# Reading a nanobody interface on a DUF3343 protein, one replacement at a time

The surface covered here is a helix lying beside the exposed edge of a strand, with short loops around them. The helix offers serines, a leucine, a glutamine and charged residues; the strand adds an arginine, a valine, a tyrosine and a glutamate. A binder therefore meets small greasy patches ringed by polar and charged groups.

The target is a DUF3343 domain-containing protein from Eubacteriales, and the binder is a nanobody. Every structure and every outcome below is computed; none has been measured in a laboratory.

Target sequence: MRRVMIVCRSQTEALRCARLLQGAGIRGVLRKPPRDKRDNSCAWGVRIQSGDLSEAQRRMSEKNFAPARVYEFDDPDEGGQK

Starting nanobody sequence: QVQLQESGGGLVQAGGSLRLSCAASRSSDEIIAMNWYRQPPGMQRELVATIDDRGKTYYADSVKGRFTISRDRARNTVYLQMNSLKPEDTGVYYCNAFVRDRATGEAIFYWGQGTQVTVSS

A model of the two together, with the target as the first chain:
Amino acid sequence: MRRVMIVCRSQTEALRCARLLQGAGIRGVLRKPPRDKRDNSCAWGVRIQSGDLSEAQRRMSEKNFAPARVYEFDDPDEGGQK
Amino acid sequence: QVQLQESGGGLVQAGGSLRLSCAASRSSDEIIAMNWYRQPPGMQRELVATIDDRGKTYYADSVKGRFTISRDRARNTVYLQMNSLKPEDTGVYYCNAFVRDRATGEAIFYWGQGTQVTVSS
Repeated sequence: MRRVMIVCRSQTEALRCARLLQGAGIRGVLRKPPRDKRDNSCAWGVRIQSGDLSEAQRRMSEKNFAPARVYEFDDPDEGGQK
Repeated sequence: QVQLQESGGGLVQAGGSLRLSCAASRSSDEIIAMNWYRQPPGMQRELVATIDDRGKTYYADSVKGRFTISRDRARNTVYLQMNSLKPEDTGVYYCNAFVRDRATGEAIFYWGQGTQVTVSS
């Protein structure tokens, strides 16, 4: 399944991101991104479905939220849960 | 890498109209959405309108019914038609594109330099 990781600078920032996306009807799952996708040790991500990316960018733009990184990846083993 | 060039700003009397254009350079990368922001004097930049890759649009409440965002895919250009302009619409208008790099999978915001819109009473 194609997914997007919205990398935030801390767990607190990722929680804020997940909440603003939830307000727009976008389900986000908190995940620790791989080491090569972190700018610092405190980084956390919000994982969303790839099809939600355009609305997620609109919502982040509306709320003046600037993520550290946004990247798409393929998650073939993920059945939709931890 | 996507370069954005805005045009169409200027001075207009209240009640008038302007059409802003934002031309995006050609790229093999995927443009996920094009946005217009504005920054009124002494205020934070705010989102005005969005058009995504499927043509779905969004408008800030303050501009609904007066502003229309549209896209010419052949020219790789987005427009903001601004009607019934008010002094409160004064500000620097920025084009913004959210673009996914097909080689790396990373998505990046690209910004234009801005164009001044001044609405006099």

Numbering runs sequentially along each chain, so nanobody positions may differ from standard antibody schemes. On the target, the helix contributes L53, S54, Q57, R58, S61 and E62, and the strand contributes R69 to E72. The nanobody reaches them with its three CDR loops and a few framework residues. Each mutant is compared with the running best, which at first is the starting design.

## 1. F98L/G105L

Do F98L/G105L, both in CDR3, tighten or loosen the modelled complex with the target? They loosen it, by a large margin, and the start remains the running best. In the start, the binder's F98 lies against the target's L53, Q57 and V70, while G105 shares a backbone-to-backbone hydrogen bond with E72. With both leucines in place, the model has no dependable placement for either. Leucine is greasy but lacks phenylalanine's flat ring, which may matter here; the pair cannot show which replacement does the damage.

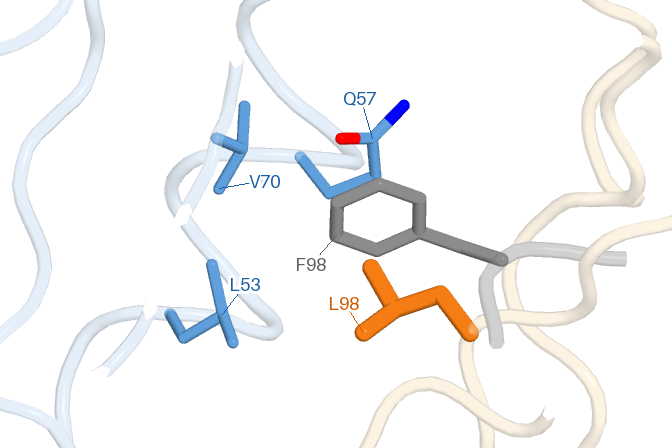
F98L near target residues L53, Q57 and V70, with the old side chain in gray, the new one in orange and the target in blue. Each close-up shows one of several predicted models, with close polar atoms joined by dashes; the text counts only contacts that most of the models share.

## 2. I32G/D52T

Better, worse or a tie: how does the I32G/D52T mutant rank? Worse, and far worse in the prediction, so it is set aside. I32 in CDR1 rests on the target's L53 and S54, and D52 in CDR2 hydrogen-bonds to S54. The mutant's pose is too uncertain to read new contacts. Glycine has no side chain to cover L53, and threonine gives up aspartate's charge, so both changes plausibly contribute, in unknown shares.

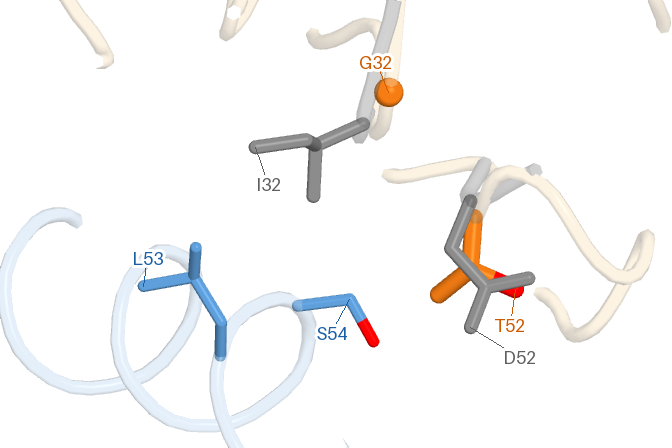
I32G and D52T laid onto the earlier design's pose, near target residues L53 and S54.

## 3. T50V/F109L

Does T50V/F109L improve or worsen predicted binding to the target? It worsens it severely, and the start stays in front. That is surprising on paper: T50 in CDR2 only grazes the target's Q57 and R58, and F109 in CDR3 only grazes Q57 and S61. Neither new side chain is placed with confidence. Valine is less polar than threonine and leucine lacks an aromatic ring, but such light contacts don't really explain so large a loss.

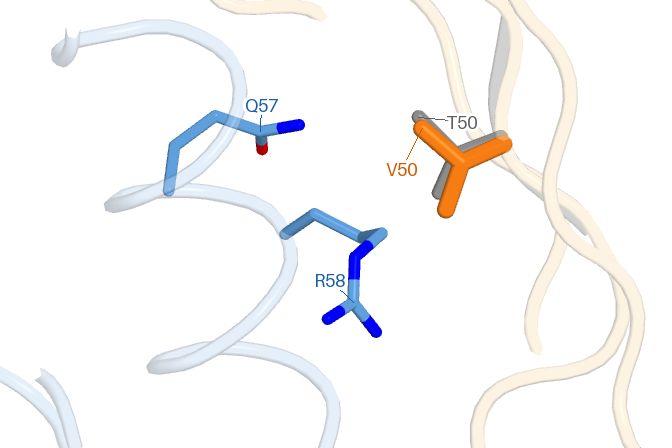
T50V laid onto the earlier design's pose, near target residues Q57 and R58.

## 4. Y58Q

Is the effect of Y58Q on modelled affinity enhancing, neutral or detrimental? Strongly detrimental, and the start is kept. Y58 in CDR2 does two jobs: it lies against the target's R58 and hydrogen-bonds to E62. Glutamine is polar enough to hydrogen-bond but has no aromatic ring to spread over R58, a likely reason for the loss. With this single replacement, the model can no longer settle on how the two proteins meet.

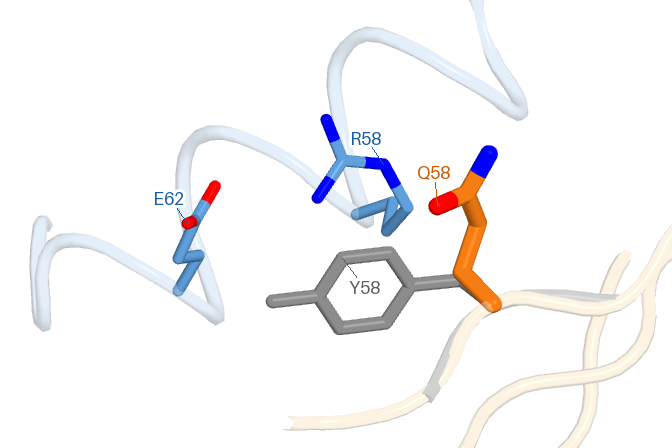
Y58Q laid onto the earlier design's pose, near target residues R58 and E62.

## 5. N35Y/Y58F

Does N35Y/Y58F hurt or help the predicted binding? It hurts, badly, and nothing is carried forward. N35 in CDR1 hydrogen-bonds to the target's Q57, while Y58 covers R58 and bonds to E62. Phenylalanine keeps the ring at position 58 but loses the hydroxyl that could reach E62. Tyrosine at 35 is much bulkier than asparagine. Either could be at fault, and the uncertain pose doesn't separate them.

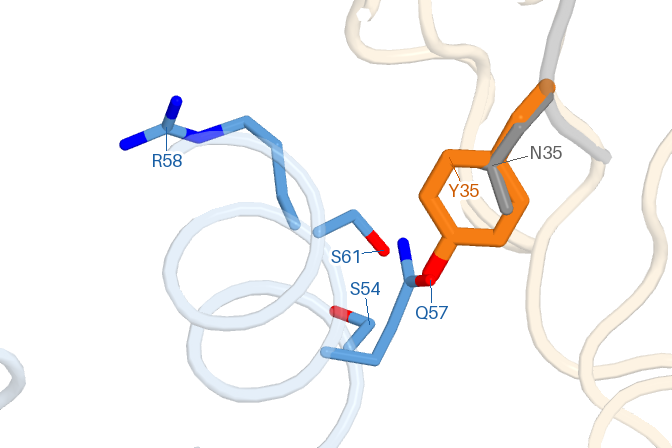
N35Y laid onto the earlier design's pose, near target residues S54, Q57, R58 and S61.

## 6. N35H/T50W/K56Y/F98I

Would the N35H/T50W/K56Y/F98I mutant outcompete the running best for the target? No, it would plausibly lose, and by a wide margin in the prediction. The start still leads. Before the change, N35 hydrogen-bonds to the target's Q57, F98 covers L53, Q57 and V70, T50 makes only light contact, and K56 in CDR2 has no lasting contact at all. None of the four newcomers has a trustworthy position. Isoleucine keeps F98's greasiness but not its ring, one possible weakness among several.

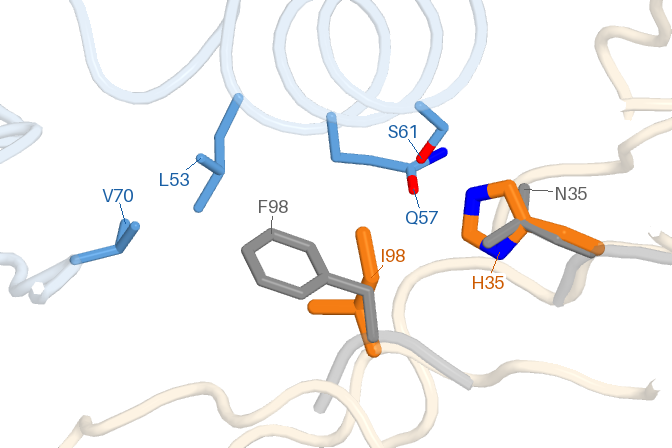
F98I and N35H laid onto the earlier design's pose, near target residues L53, Q57, S61 and V70.

## 7. N35L

Does N35L alone tighten or loosen the modelled complex? It loosens it greatly, so asparagine stays. In the start, N35 sits in CDR1 and hydrogen-bonds to the target's Q57. Leucine is of similar size but its side chain cannot hydrogen-bond, so Q57 probably loses a polar partner. The model gives no reliable pose to confirm that, but here the replacement acts alone, and the predicted penalty belongs to it in this background.

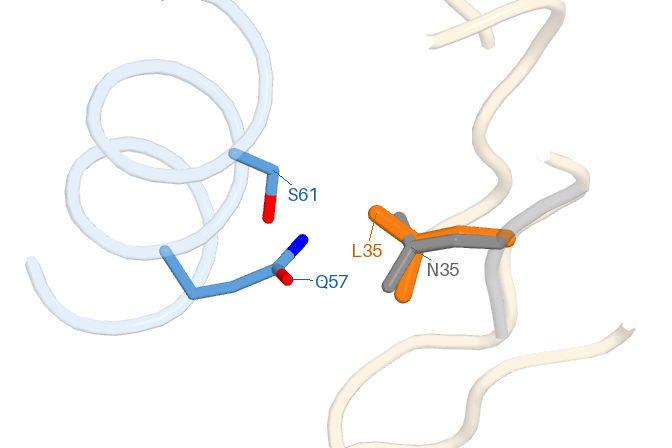
N35L laid onto the earlier design's pose, near target residues Q57 and S61.

## 8. A33S/N35Q/F98S/E106Q

How should the A33S/N35Q/F98S/E106Q mutant be tagged: better, worse or tie? Worse, again by a large predicted margin, and the start holds its place. A33 in CDR1 touches the target's Q57, N35 hydrogen-bonds to the same residue, F98 covers L53, Q57 and V70, and E106 in CDR3 forms a salt bridge with R69. The mutant's contacts can't be resolved. Serine is small and polar where F98 offered a broad greasy ring, a plausible part of the problem, though four changes at once leave the blame shared.

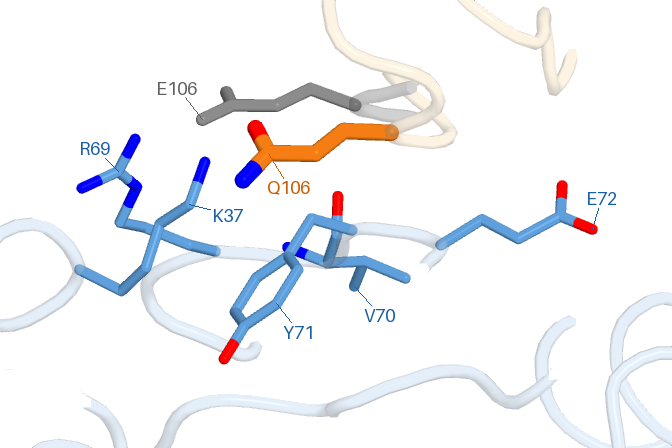
E106Q laid onto the earlier design's pose, near target residues K37, R69, V70, Y71 and E72.

## 9. E106W/F109W

Does E106W/F109W improve or worsen predicted binding? It improves it, and this mutant becomes the running best. E106 gives up its salt bridge with the target's R69, but W106 now lies across K37, R69, V70 and Y71. F109 made only light contact; W109 hydrogen-bonds to Q57 and rests on Q57, M60, P67 and V70. Two large aromatic side chains probably cover more of this mixed surface than the pair they replace. The gain belongs to both together.

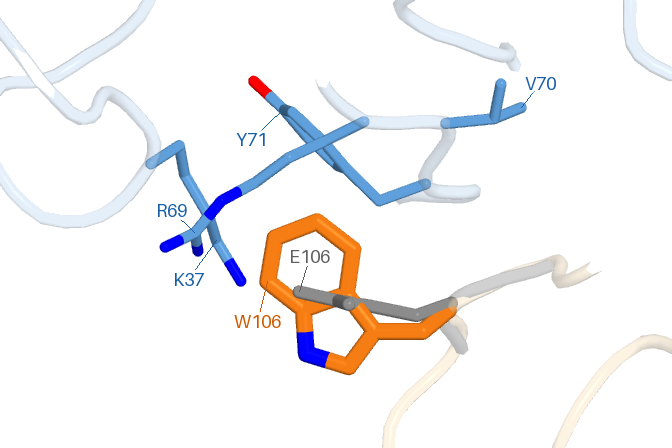
E106W near target residues K37, R69, V70 and Y71.

## 10. N35A

With the two tryptophans in place, is N35A enhancing, neutral or detrimental to modelled affinity? Detrimental, and heavily so; the running best is unchanged. N35 still hydrogen-bonds to the target's Q57 in this background. Alanine cannot replace that bond and is also smaller, so it may leave both a polar group unmatched and a gap. The computed pose becomes unreliable after this one change.

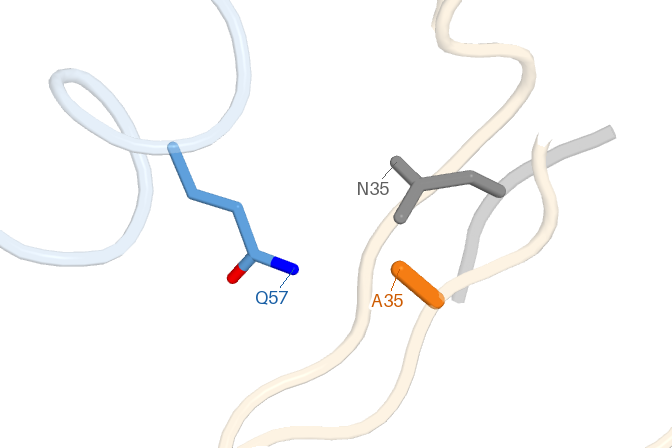
N35A near target residue Q57.

## 11. W109V

Does W109V hurt or help the predicted binding? It hurts, by a large margin, so W109 is retained. This CDR3 tryptophan hydrogen-bonds to the target's Q57 and leans on Q57, M60, P67 and V70. Valine is greasy but far smaller, with no ring and no side-chain hydrogen bond. It likely leaves much of that area uncovered, and the model loses its grip on the pose. As a single change, it shows that the current design depends on more than greasiness at 109.

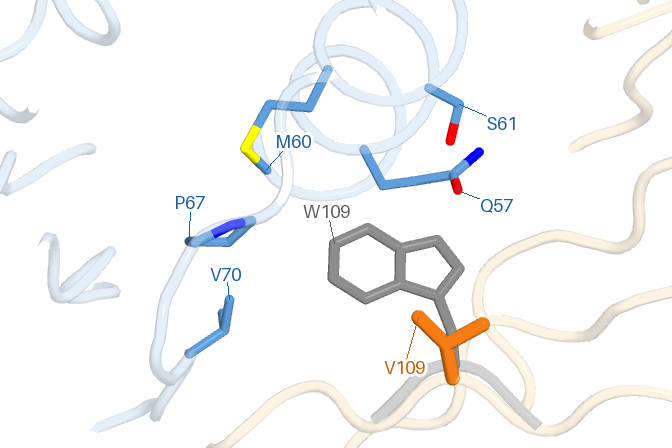
W109V laid onto the earlier design's pose, near target residues Q57, M60, S61, P67 and V70.

## 12. A33Y

Would the A33Y mutant outcompete the running best? Plausibly not: it is predicted to lose heavily, and alanine stays. A33 is a small CDR1 residue that sat against the target's Q57 in the start. Tyrosine brings a ring and a hydroxyl, but also far more bulk. Crowding beside the helix is the likeliest explanation, though no confident contacts are available to prove it.

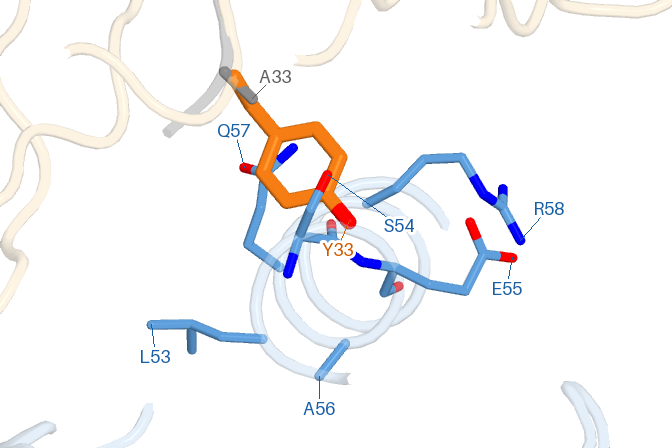
A33Y laid onto the earlier design's pose, near target residues L53, S54, E55, A56, Q57 and R58.

## 13. F98N/R100N

Do F98N/R100N tighten or loosen the modelled complex? They loosen it drastically, and the running best survives. Both positions are in CDR3: F98 covers the target's L53, Q57 and V70, while R100 lies along E72 and forms a salt bridge with it. Asparagine is neither greasy nor charged, so it suits neither role, a reasonable inference for the loss. The mutant has no dependable pose, and the two effects can't be told apart.

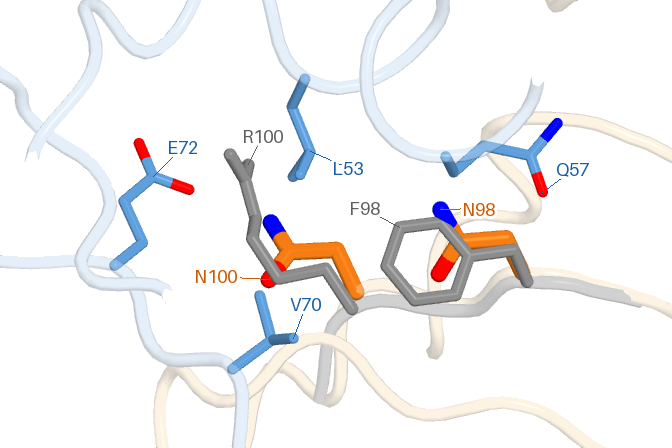
F98N and R100N laid onto the earlier design's pose, near target residues L53, Q57, V70 and E72.

## 14. A107Y

What tag does the A107Y mutant earn: better, worse or tie? Better, in the prediction, and it becomes the running best. A107 in CDR3 touches the target's V70 and shares a backbone-to-backbone hydrogen bond with it. Y107 keeps that bond, spreads over L53, V70, Y71 and E72, and adds a hydrogen bond to E72. A ring with a hydroxyl plausibly suits this greasy and polar mix. There is a small cost: I32 loses its contact with L53, and W106 its contact with V70.

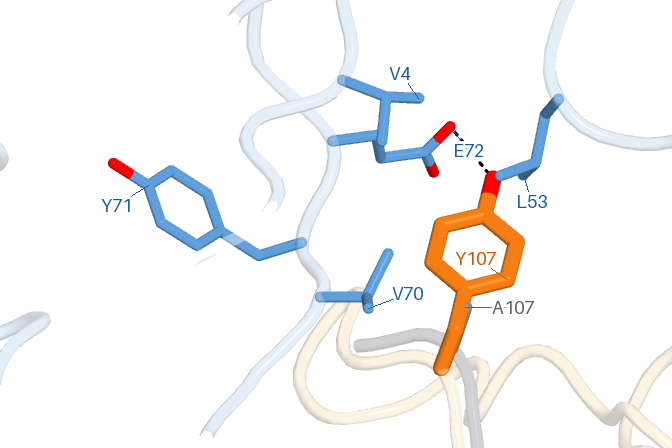
A107Y near target residues V4, L53, V70, Y71 and E72.

## 15. I32Y/T104S

Does I32Y/T104S improve or worsen predicted binding? Neither; it looks about even, and the running best is not replaced. In CDR1, I32 no longer had a lasting contact, whereas Y32 rests on the target's L53 and S54 and hydrogen-bonds to the backbone of S54. T104 in CDR3 has no lasting contact before or after becoming serine. Meanwhile Y107 loses its contacts with Y71 and E72, which may offset what Y32 gains.

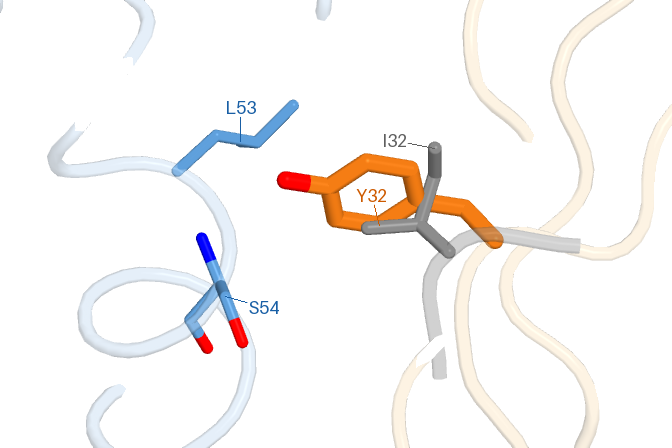
I32Y near target residues L53 and S54.

## 16. I32Y/N35L/D53H/I108D

How does I32Y/N35L/D53H/I108D affect modelled affinity: enhancing, neutral or detrimental? Enhancing, and all four replacements enter the running best. Y32 again covers the target's L53 and S54 and bonds to the backbone of S54. In CDR3, D108 forms a salt bridge with R69, where I108 had no lasting contact. H53 in CDR2 makes none either. L35 gives up N35's hydrogen bond to Q57, and W109 loses its contacts there too; Y107 loses Y71, while F98 regains V70. An acid facing R69 is a sensible candidate for the gain, but no mutant isolates it. N35L failed alone earlier, so its predicted cost evidently depends on its surroundings.

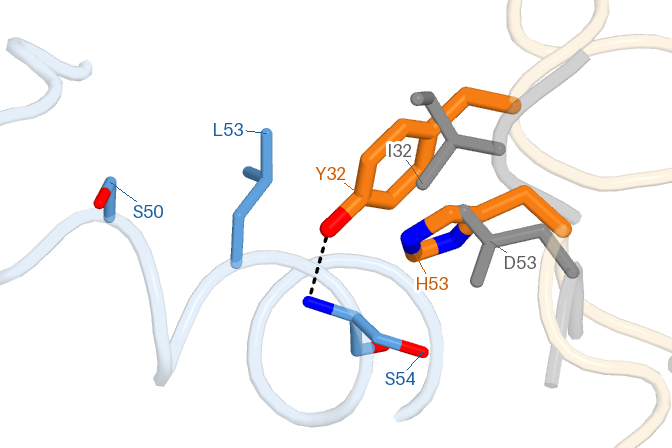
I32Y and D53H near target residues S50, L53 and S54.

## 17. D52L

Does D52L hurt or help the predicted binding? It hurts, plainly though less drastically than many losses above, so D52 stays. This CDR2 aspartate hydrogen-bonds to the target's S54 and lies against it. L52 keeps the touch but not the bond, and Y58 also loses its hydrogen bond to E62. A greasy side chain probably serves the polar S54 poorly.

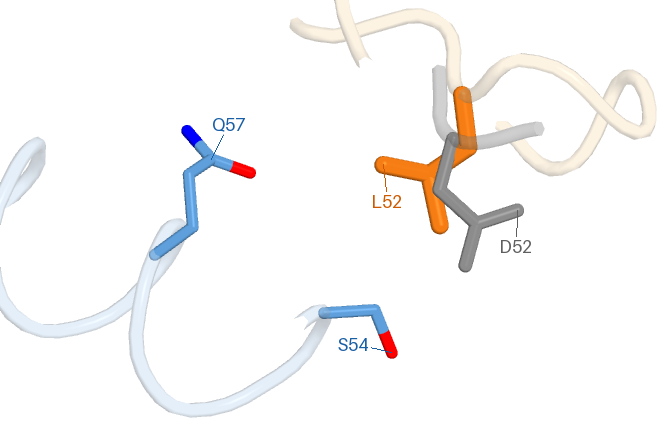
D52L near target residues S54 and Q57.

## The design that comes out ahead

The overall best is the mutant from section 16. It carries I32Y, N35L, D53H, E106W, A107Y, I108D and F109W, and is predicted to be far better than the start, with a confident modelled interface.

Final nanobody sequence: QVQLQESGGGLVQAGGSLRLSCAASRSSDEIYAMLWYRQPPGMQRELVATIDHRGKTYYADSVKGRFTISRDRARNTVYLQMNSLKPEDTGVYYCNAFVRDRATGWYDWYWGQGTQVTVSS

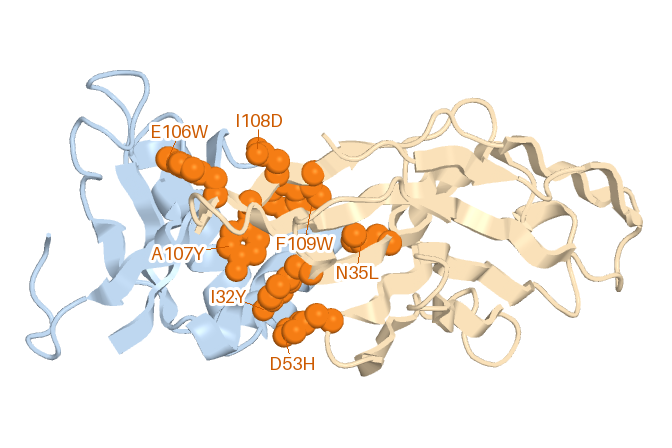
The whole final complex, with the target in pale blue, the binder in pale orange and the side chains that differ from the start as orange spheres.

## What this target wants from a binder

The predictions favor a CDR3 that runs along the target's strand and places aromatic side chains over its greasy spots. Tyrosine at 107 has the clearest support, since it was tried alone. Tryptophan at 109 is backed by the failure of valine, while tryptophan at 106 arrived only with its partner. F98 covers L53, Q57 and V70, and every mutant that changed it lost heavily, though always alongside other replacements.

Charge should be matched to charge. R100 pairs with the target's E72, and D108 pairs with R69, though neither was tested alone. On the helix side, the models favor an acid at 52 facing S54 and tyrosine at 58, where both the ring and the hydroxyl appear useful. Tyrosine at 32 makes good modelled contacts, but its own benefit is unproven.

The predictions advise against bulk at 33 and against trimming the large aromatics. Position 35 calls for caution: alanine and leucine each failed alone, yet leucine was accepted in the final combination. Even a residue that seems settled may deserve another look once its neighbors change.